Student: The target is a BTB domain-containing protein from Rhizophagus irregularis, possibly just one domain: MYTGRVKDVLTDLEEWIDLLYGSSRFIIPFLIQKCEKSISKYVNNDNVEEITKIATDCGAEQLLRYCQKLESKNRDALYLLDI

The starting binder is an antibody Fv: VH: EVQLVESGGGLIQPGGSLRLSCAASGLTSFGSVFSWVRQAPGKGLEWVSVIFGGSFTGYADSVKGRFTISRDNSKNTLYLQMNSLRAEDTAVYYCARAYMDDESWGQGTLVTVSS VL: DIQMTQSPSSLSASVGDRVTITCQASQDISKYLNWYQQKPGKAPKLLIYDATSLQTGVPSRFSGSGSGTDFTFTISSLQPEDIATYYCQQLNNGVATFGQGTRLEIK

Modelled complex:
């Protein structure tokens, strides 16, 4: 059994990240974009640094931009504490 | 360190079936792209199949419809089910895993398809 | 499917020589081409990914260049341990294809 089809729903973040990494390596642009949307729903302060690295490695620019916004917000909060 | 060990190769008659296994150890992170690559004796490399994302699979035209890649995450094991084998399928079969900047290969298992 | 033409099919060179191997794709594959080294009896090893990026732990005498359809792999100063067969590999739309390989020997 084989397939190039994408399931409409994956049930957890790990599966979406696995799909993103594979689709970036095998150059499947529409699948990359679908993964970016789905992964962005799981991004939070606890995982944003790890997801930023993944997005960078995969060339997932929309997800990277979203993660960078959140990291910038965290950096601004840390700066205020140091003042 | 990720280590990959293939098994299940051997001698089989044309038209037969064989299942290769690739046991992975040392996996410490999510997400992997697993591939099968084969090399006929004295010949170049030929990409065979890929699996990632739990359900995405890809195949070379030469094996499509005859070979099935799958994985069992609970056992960290990759499989290649090979049906309707032909003499042209005779090769060393390597499994490979890619994740981020890391790529690991097994040592290969020999499949011989001969009368 | 994309066809990959690798040249030359074999090559002899002396230690210290600059070695160049080329790979041509039948259509534009952007930067999505890898270079592999395979020594006799061993599994392949990734050297260069995305046409120009050096894999971690690979000596700096290895390099890659090109984009689109024409790609070049270079060893700046050949060493004895570089005896191997070298393969290009393209990736596109869920499929990978290797070139036919270049066997490199020391004179």
């Amino acid at each position: 059994m084989y397939t190039g089809r994408v399931k409409d729903v994956l049930t957890d973040l790990e599966e979406w990240i696995d799909l993103l990494y594979g689709s970036s390596r095998f150059i499947i642009p529409f699948l990359i974009q679908k993964c970016e949307k789905s992964i962005s729903k799981y991004v939070n302060n606890d995982n944003v640094e790890e997801i930023t690295k993944i997005a960078t490695d995969c060339g997932a620019e929309q997800l990277l931009r979203y993660c960078q916004k959140l990291e910038s917000k965290n950096r601004d909060a840390l700066y205020l504490l140091d003042i | 360190e990720v280590q990959l060990v293939e098994s299940g190769g051997g001698l089989i008659q044309p038209g037969g079936s064989l299942r290769l296994s690739c046991a992975a150890s040392g996996l410490t992170s999510f997400g992997s792209v697993f591939s099968w690559v084969r090399q006929a004796p004295g010949k170049g490399l030929e990409w065979v199949s890929v699996i990632f994302g739990g359900s995405f699979t890809g195949y070379a035209d030469s094996v499509k419809g005859r070979f099935t890649i799958s994985r069992d995450n609970s056992k960290n094991t990759l499989y290649l089910q090979m049906n309707s084998l032909r003499a042209e399928d005779t090769a060393v079969y390597y499994c490979a895993r890619a994740y981020m900047d890391d790529e690991s290969w097994g040592q290969g298992t020999l499949v011989t398809v001969s009368s | 499917d994309i066809q990959m033409t690798q040249s030359p099919s074999s090559l002899s060179a002396s230690v210290g020589d600059r070695v160049t191997i080329t790979c041509q794709a039948s259509q534009d594959i952007s930067k999505y081409l890898n270079w592999y080294q395979q020594k006799p009896g061993k599994a392949p090893k990734l050297l260069i990914y995305d046409a120009t990026s050096l894999q971690t732990g690979v000596p700096s005498r290895f390099s890659g260049s090109g984009s689109g359809t024409d790609f070049t792999f270079t060893i700046s100063s050949l060493q004895p341990e570089d005896i191997a067969t070298y393969y290009c590999q393209q990736l596109n739309n869920g499929v990978a294809t290797f070139g036919q390989g270049t066997r490199l020997e020391i004179k």

Where does it sit?

Tutor: On a mostly helical patch. The heavy chain covers the target's Asp18, Tyr21, Gly22 and Arg25, both chains meet Phe26, and the light chain pairs with the backbone around Ile27. Numbering is sequential along each chain, and residues without a chain label are the target's. All structures and binding effects here are computed, not measured.

Student: Are heavy-chain Val33Gln, Phe34Trp and Phe56Trp together enhancing, neutral or detrimental?

Tutor: Enhancing, by prediction, so this mutant becomes the parent. The pose shifts: heavy-chain Gln33 lies against Tyr21 and Gly22, where valine met Tyr21, Arg25 and Phe26. Heavy-chain Trp56 keeps Ile28 and Leu31, whose hydrophobic surface may suit a broader ring, while heavy-chain position 34 still makes no steady contact. No single substitution can take the credit.

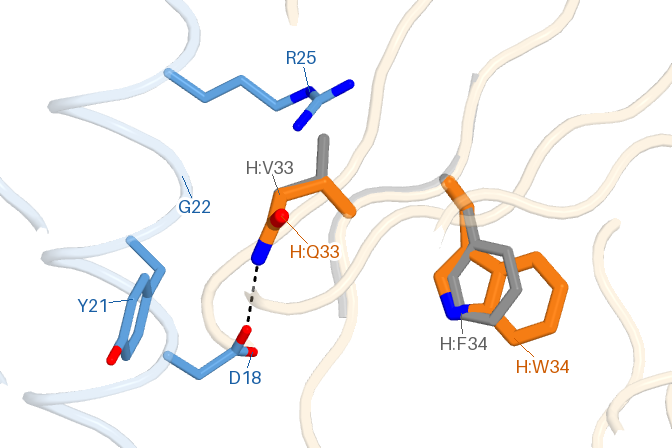
Heavy-chain Val33Gln and Phe34Trp near Tyr21, Gly22 and Arg25, with old side chains gray, new ones orange and target residues blue. Dashes in these pictures mark polar contacts in a single prediction; a bond that most other predictions lack is treated as absent in the text.

Student: Is heavy-chain Phe52His with Gly54Lys a gain or a loss?

Tutor: Seemingly a large predicted loss. No reliable binding mode emerges. Heavy-chain Phe52 covers Leu19, Gly22, Ser23, Phe26 and Leu31, a largely nonpolar surface that may suit histidine poorly. Heavy-chain Gly54 only grazes Asp18, but lysine there could contribute too.

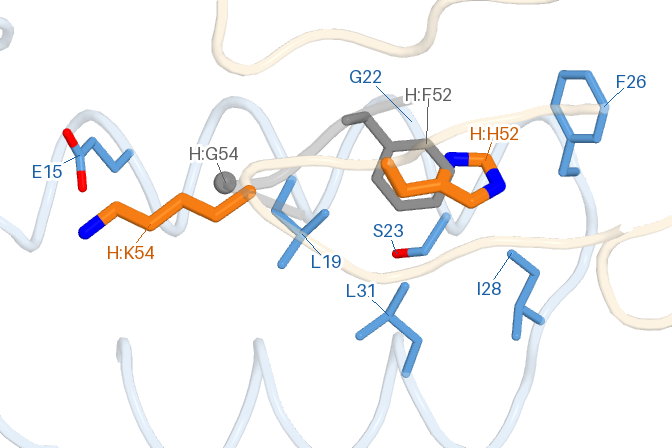
Heavy-chain Phe52His and Gly54Lys near Leu19, Gly22 and Phe26.

Student: Which way does heavy-chain Met100Gly with light-chain Leu91Val and Asn93Ser move binding?

Tutor: Downward, in the prediction. Heavy-chain position 100 trades packing on Tyr21 for a backbone hydrogen bond to Arg25. Light-chain Val91 still meets Phe26, and light-chain Ser93 keeps the backbone bonds to Phe26 and Ile27. Shorter side chains may leave the interface less well filled.

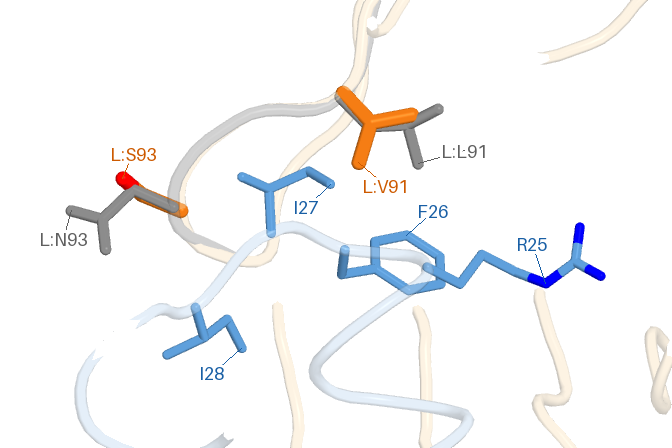
Light-chain Asn93Ser and Leu91Val beside Arg25, Phe26 and Ile27.

Student: How would you classify just heavy-chain Met100Gly and light-chain Asn93Ser?

Tutor: Predicted neutral, so the parent stays. The Tyr21 packing goes, as does heavy-chain Gly53's bond to Asp18. The bonds at light-chain position 93 survive, understandably, since they use the backbone. The comparison implicates light-chain Leu91Val in the previous decline, at least in that combination.

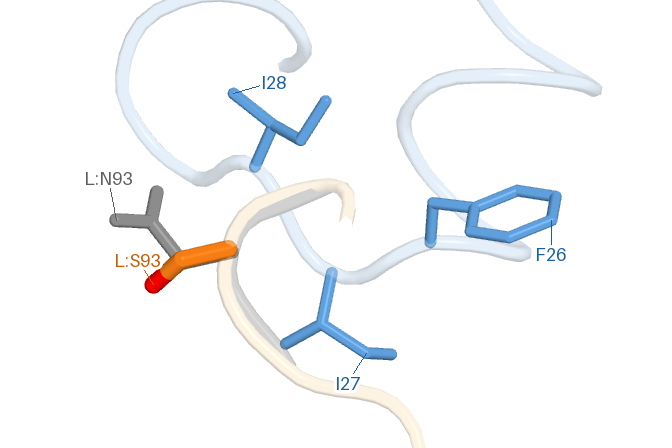
Light-chain Asn93Ser beside Phe26, Ile27 and Ile28.

Student: Does heavy-chain Ala98Tyr help or hurt?

Tutor: Seemingly neither; a predicted wash, and it is not kept. Tyrosine rests against Arg25 as alanine does, so the extra bulk finds no new partner. Elsewhere, heavy-chain Phe30 loses Lys7.

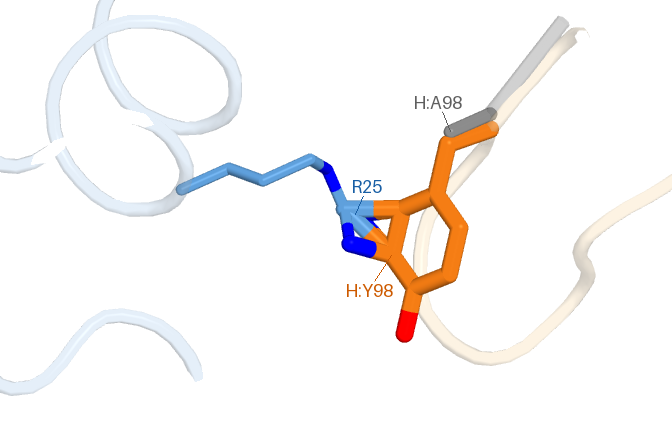
Heavy-chain Ala98Tyr next to Arg25.

Student: In what direction, if any, does heavy-chain Ser29Thr move binding?

Tutor: Upward, as modelled, giving a new parent. Neither residue steadily touches the target, so the effect looks indirect: branched threonine may reshape CDR-H1. Heavy-chain Phe30 leaves Lys7 and gains Ile17 and Asp18, while heavy-chain Gly31 forms a backbone hydrogen bond to Asp18, replacing those from heavy-chain Ser32 and Gly53.

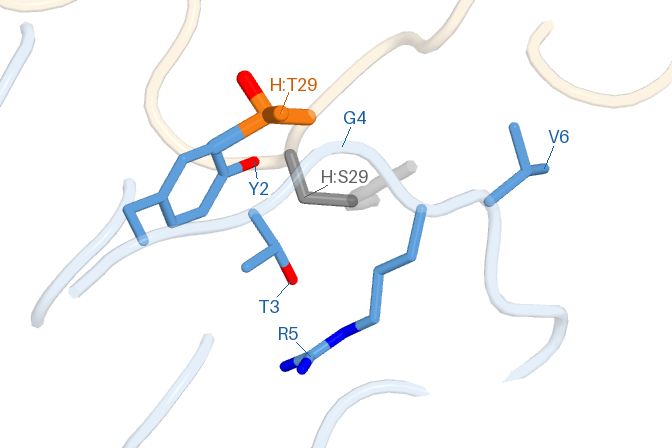
Heavy-chain Ser29Thr with the target's Tyr2 through Val6.

Student: What is the effect of heavy-chain Phe30Gly?

Tutor: Detrimental, by prediction. The ring lies along Glu14, Ile17 and Asp18, whereas glycine hardly reaches Asp18. Heavy-chain Gln33 also loses contact with Phe26. The ring probably anchors this loop to the helix.

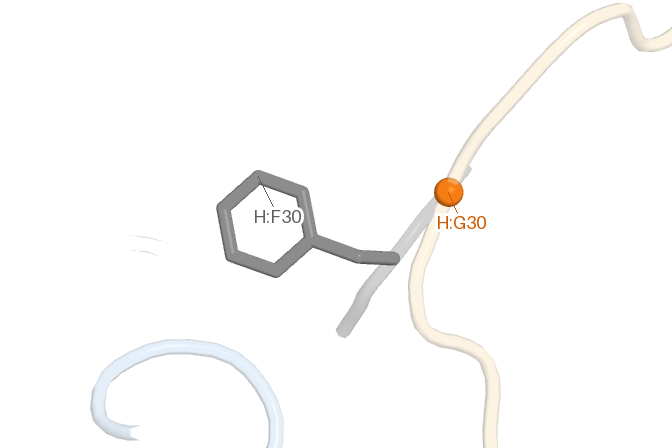
Heavy-chain Phe30Gly, with no target residue close enough to be drawn.

Student: Gain or loss for heavy-chain Leu27Ile with Phe30Leu?

Tutor: A predicted loss. The pose shifts, heavy-chain position 27 lets go of Gly4, and heavy-chain Leu30 only brushes Glu14 and Asp18. Leucine may be too small to replace the flat ring, though either substitution could be responsible.

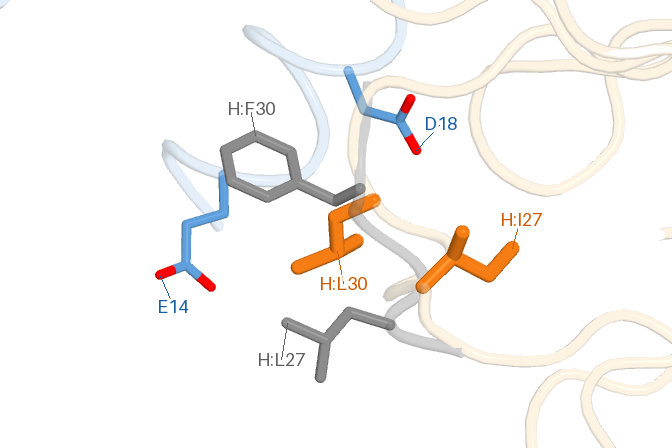
Heavy-chain Phe30Leu and Leu27Ile with Glu14 and Asp18.

Student: Where do heavy-chain Ser32Val and Ala98Tyr take binding?

Tutor: Upward, in the model, and both are carried forward. Heavy-chain Tyr98 now reaches Phe26 as well as Arg25, while heavy-chain Val32, like serine, just skims Asp18. Heavy-chain Gln33 switches from packing against Arg25 to hydrogen bonding with it. That comes despite losing heavy-chain Glu103's salt bridge to Arg25 and heavy-chain Trp47's contact with Phe26. The tyrosine alone is neutral on an earlier parent, so it may depend on the altered CDR-H1, or the valine may drive the gain.

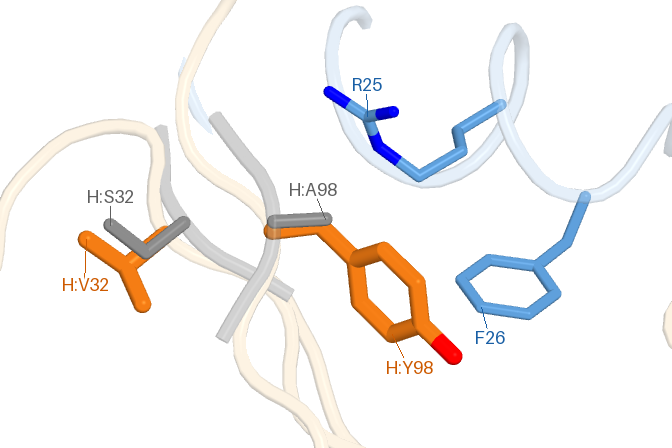
Heavy-chain Ala98Tyr and Ser32Val with Arg25 and Phe26.

Student: How would you classify light-chain Leu91Val alone?

Tutor: Predicted neutral, and not adopted. Valine keeps Phe26 and adds Ile27. Either aliphatic side chain seems adequate in this parent, so the earlier cost apparently depends on context.

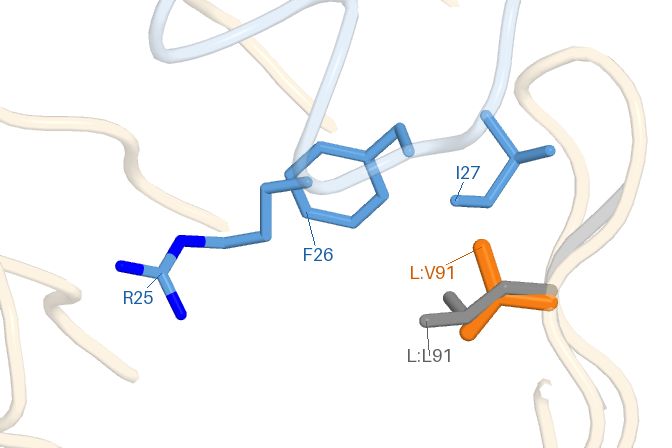
Light-chain Leu91Val beside Arg25, Phe26 and Ile27.

Student: Is light-chain Tyr32Phe a gain or a loss?

Tutor: Neither, by prediction, so tyrosine stays. Both rings sit against Ile27, suggesting that this hydrophobic contact has no need of the hydroxyl.

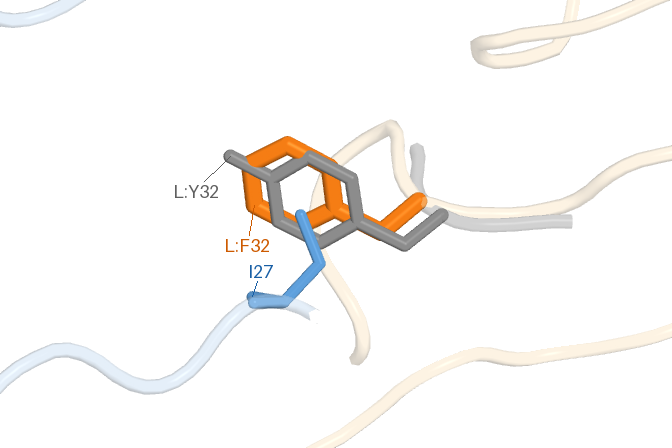
Light-chain Tyr32Phe next to Ile27.

Student: Which way do heavy-chain Phe30Ser, Gly31Val and Phe52Lys move binding?

Tutor: Sharply downward, as computed. The complex no longer has a dependable pose. Two broadly packed rings go at once, valine may strain the backbone that bonds to Asp18, and lysine brings charge to the nonpolar patch around Leu19, Phe26 and Leu31. Their shares cannot be separated.

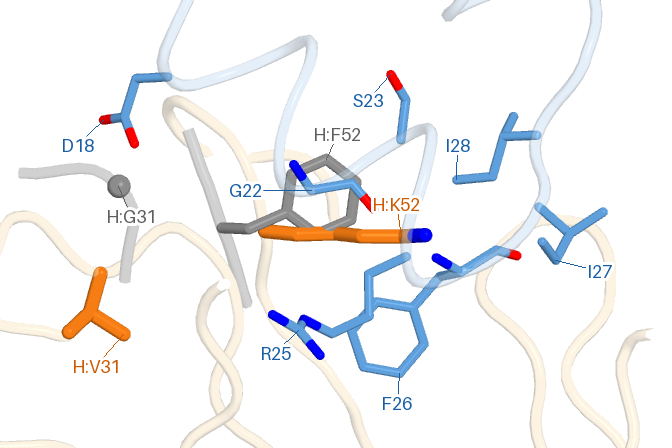
Heavy-chain Phe52Lys and Gly31Val, laid onto the parent's pose, near Asp18, Gly22 and Phe26.

Student: Enhancing, neutral or detrimental for heavy-chain Gln33Phe with Trp56Leu?

Tutor: Strongly detrimental, by prediction. Heavy-chain Phe33 gains Ile28 but cannot hydrogen bond to Arg25, and heavy-chain Leu56 loses Ile28 and scarcely meets Leu31. The pose shifts, and heavy-chain Phe52 loses Ser23 and Phe26. The new ring may crowd that neighbor, while leucine may be too short for its patch.

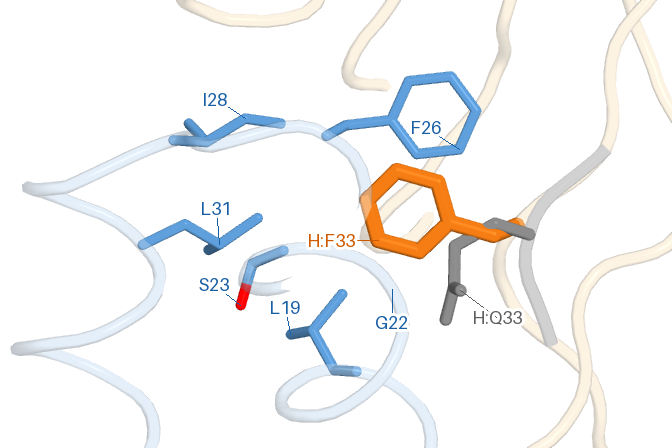
Heavy-chain Gln33Phe among Gly22, Phe26 and Ile28.

Student: Does heavy-chain Phe30Gln with Gly31Lys help or hurt?

Tutor: It is predicted to hurt badly. Heavy-chain Lys31 forms a salt bridge with Glu14 and lies against Asp18, but the backbone bond to Asp18 disappears. Heavy-chain Gln30 gives up Leu10, Glu14 and Ile17 and only grazes Asp18. An exposed charge pair apparently cannot repay those losses.

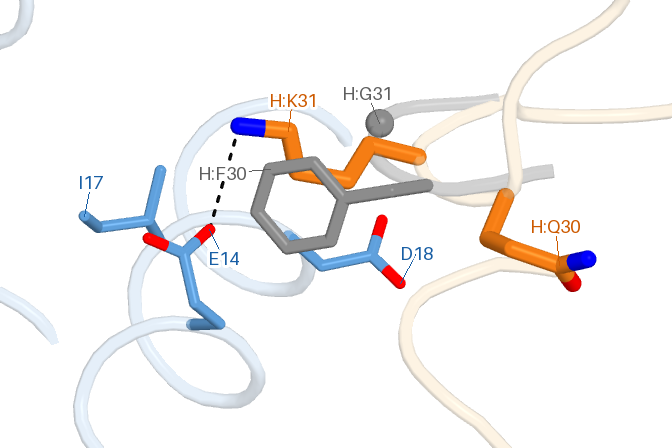
Heavy-chain Phe30Gln and Gly31Lys beside Glu14, Ile17 and Asp18.

Student: In what direction does heavy-chain Gln33Ile with light-chain Asn93Thr and Gly94Ala move binding?

Tutor: Far downward, in the prediction. No trustworthy complex forms. Isoleucine lacks glutamine's amide for bonding to Arg25, and the light-chain substitutions alter residues whose backbones pair with Ile27 and Phe26. Any of them could contribute.

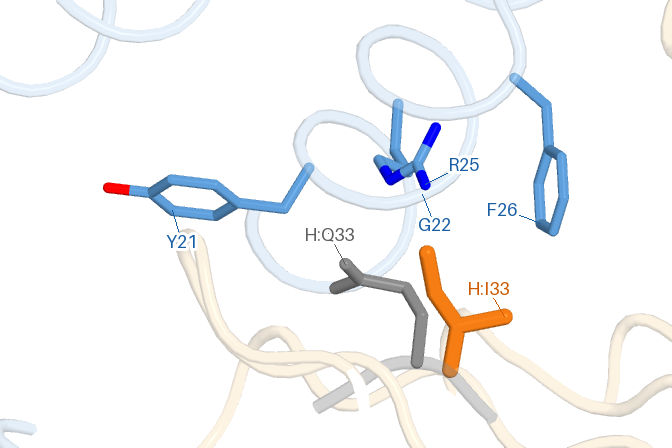
Heavy-chain Gln33Ile near Gly22, Arg25 and Phe26.

Student: How would you classify light-chain Gly94Phe?

Tutor: Severely detrimental, as modelled. The binder finds no convincing placement, and here one substitution suffices. Glycine bonds backbone to backbone with Phe26, and that close approach may leave no room for a side chain, or require a conformation glycine adopts most easily.

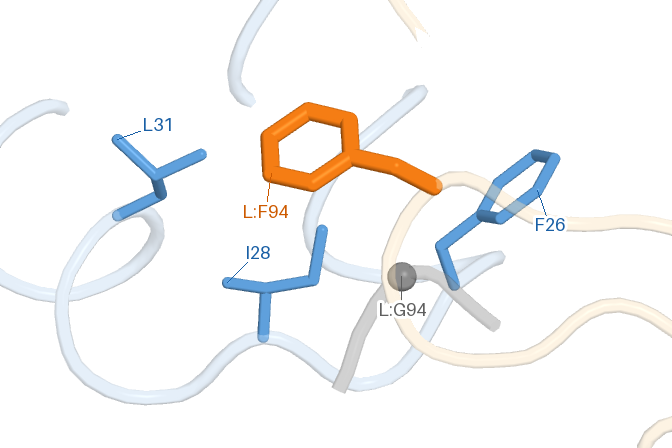
Light-chain Gly94Phe beside Phe26, Ile28 and Leu31.

Student: Gain or loss for heavy-chain Phe52Thr?

Tutor: A large predicted loss. Threonine keeps Gly22 and Phe26 but loses Leu19, Ser23, Ile28 and Leu31, and heavy-chain Gln33 loses its bond to Arg25. Glycine leaves a hollow on a helix surface, and the ring probably fills the one at Gly22 while reaching the hydrophobic residues around it.

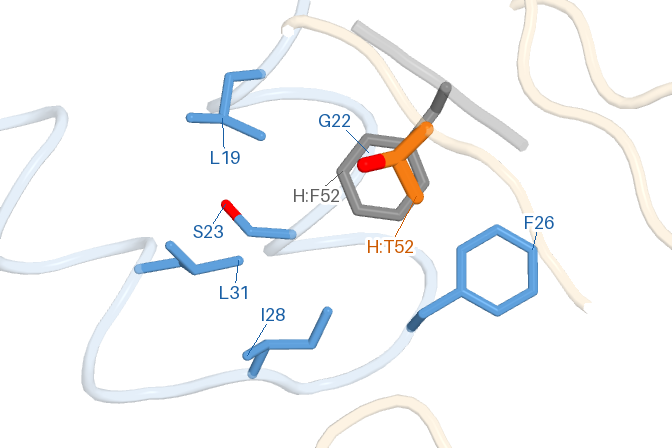
Heavy-chain Phe52Thr amid Leu19, Gly22, Phe26 and Leu31.

Student: Which way does heavy-chain Tyr98Ile with light-chain Gly94Ala move binding?

Tutor: Steeply downward, by prediction. The pose again becomes uncertain. Isoleucine removes the ring lying against Arg25 and Phe26, but every mutant replacing light-chain Gly94 loses its pose, so even a methyl group may be too much there. Alanine is never tested alone, so that remains an inference.

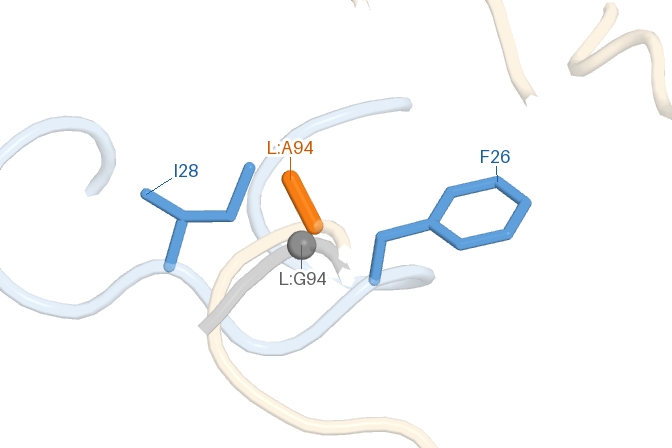
Light-chain Gly94Ala, laid onto the parent's pose, beside Phe26 and Ile28.

Student: Which design is best overall?

Tutor: The one carrying heavy-chain Ser29Thr, Ser32Val, Val33Gln, Phe34Trp, Phe56Trp and Ala98Tyr, with the light chain unchanged. It has a confidently modelled interface and is predicted to bind far better than the start: VH: EVQLVESGGGLIQPGGSLRLSCAASGLTTFGVQWSWVRQAPGKGLEWVSVIFGGSWTGYADSVKGRFTISRDNSKNTLYLQMNSLRAEDTAVYYCARYYMDDESWGQGTLVTVSS VL: DIQMTQSPSSLSASVGDRVTITCQASQDISKYLNWYQQKPGKAPKLLIYDATSLQTGVPSRFSGSGSGTDFTFTISSLQPEDIATYYCQQLNNGVATFGQGTRLEIK

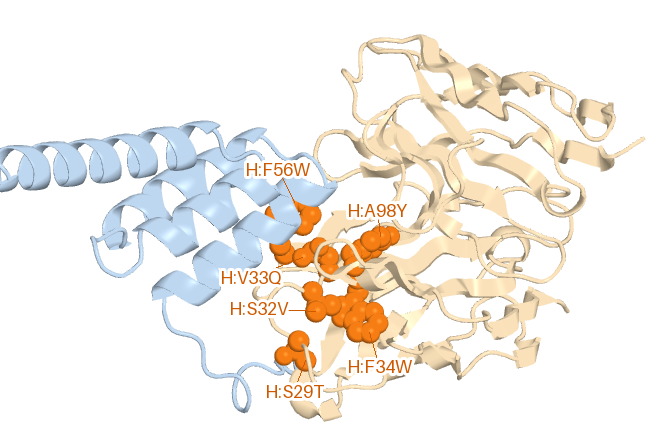
The final complex, with the target pale blue, the binder pale orange and side chains that differ from the start as orange spheres.

Student: What does this target want from a binder?

Tutor: The predictions favor aromatic rings at heavy-chain position 52, over Gly22 and its hydrophobic neighbors, and at heavy-chain position 30, along the helix from Leu10 to Asp18. They also favor glycine at light-chain position 94, where the backbone meets Phe26.

With less certainty, since these changes come in groups, they favor heavy-chain Trp56 on Ile28 and Leu31, and heavy-chain Gln33 and Tyr98 around Arg25 and Phe26. Heavy-chain Thr29 seems to help through loop shape. Asp18 takes a backbone bond from heavy-chain Gly31 and a salt bridge from heavy-chain Arg71, though the arginine is never varied.

There is some latitude in the light chain: tyrosine or phenylalanine at 32, asparagine or serine at 93 and, depending on context, leucine or valine at 91. The predictions argue against small or polar replacements for the two anchoring rings, trading their packing for a surface salt bridge, and adding a side chain at light-chain position 94.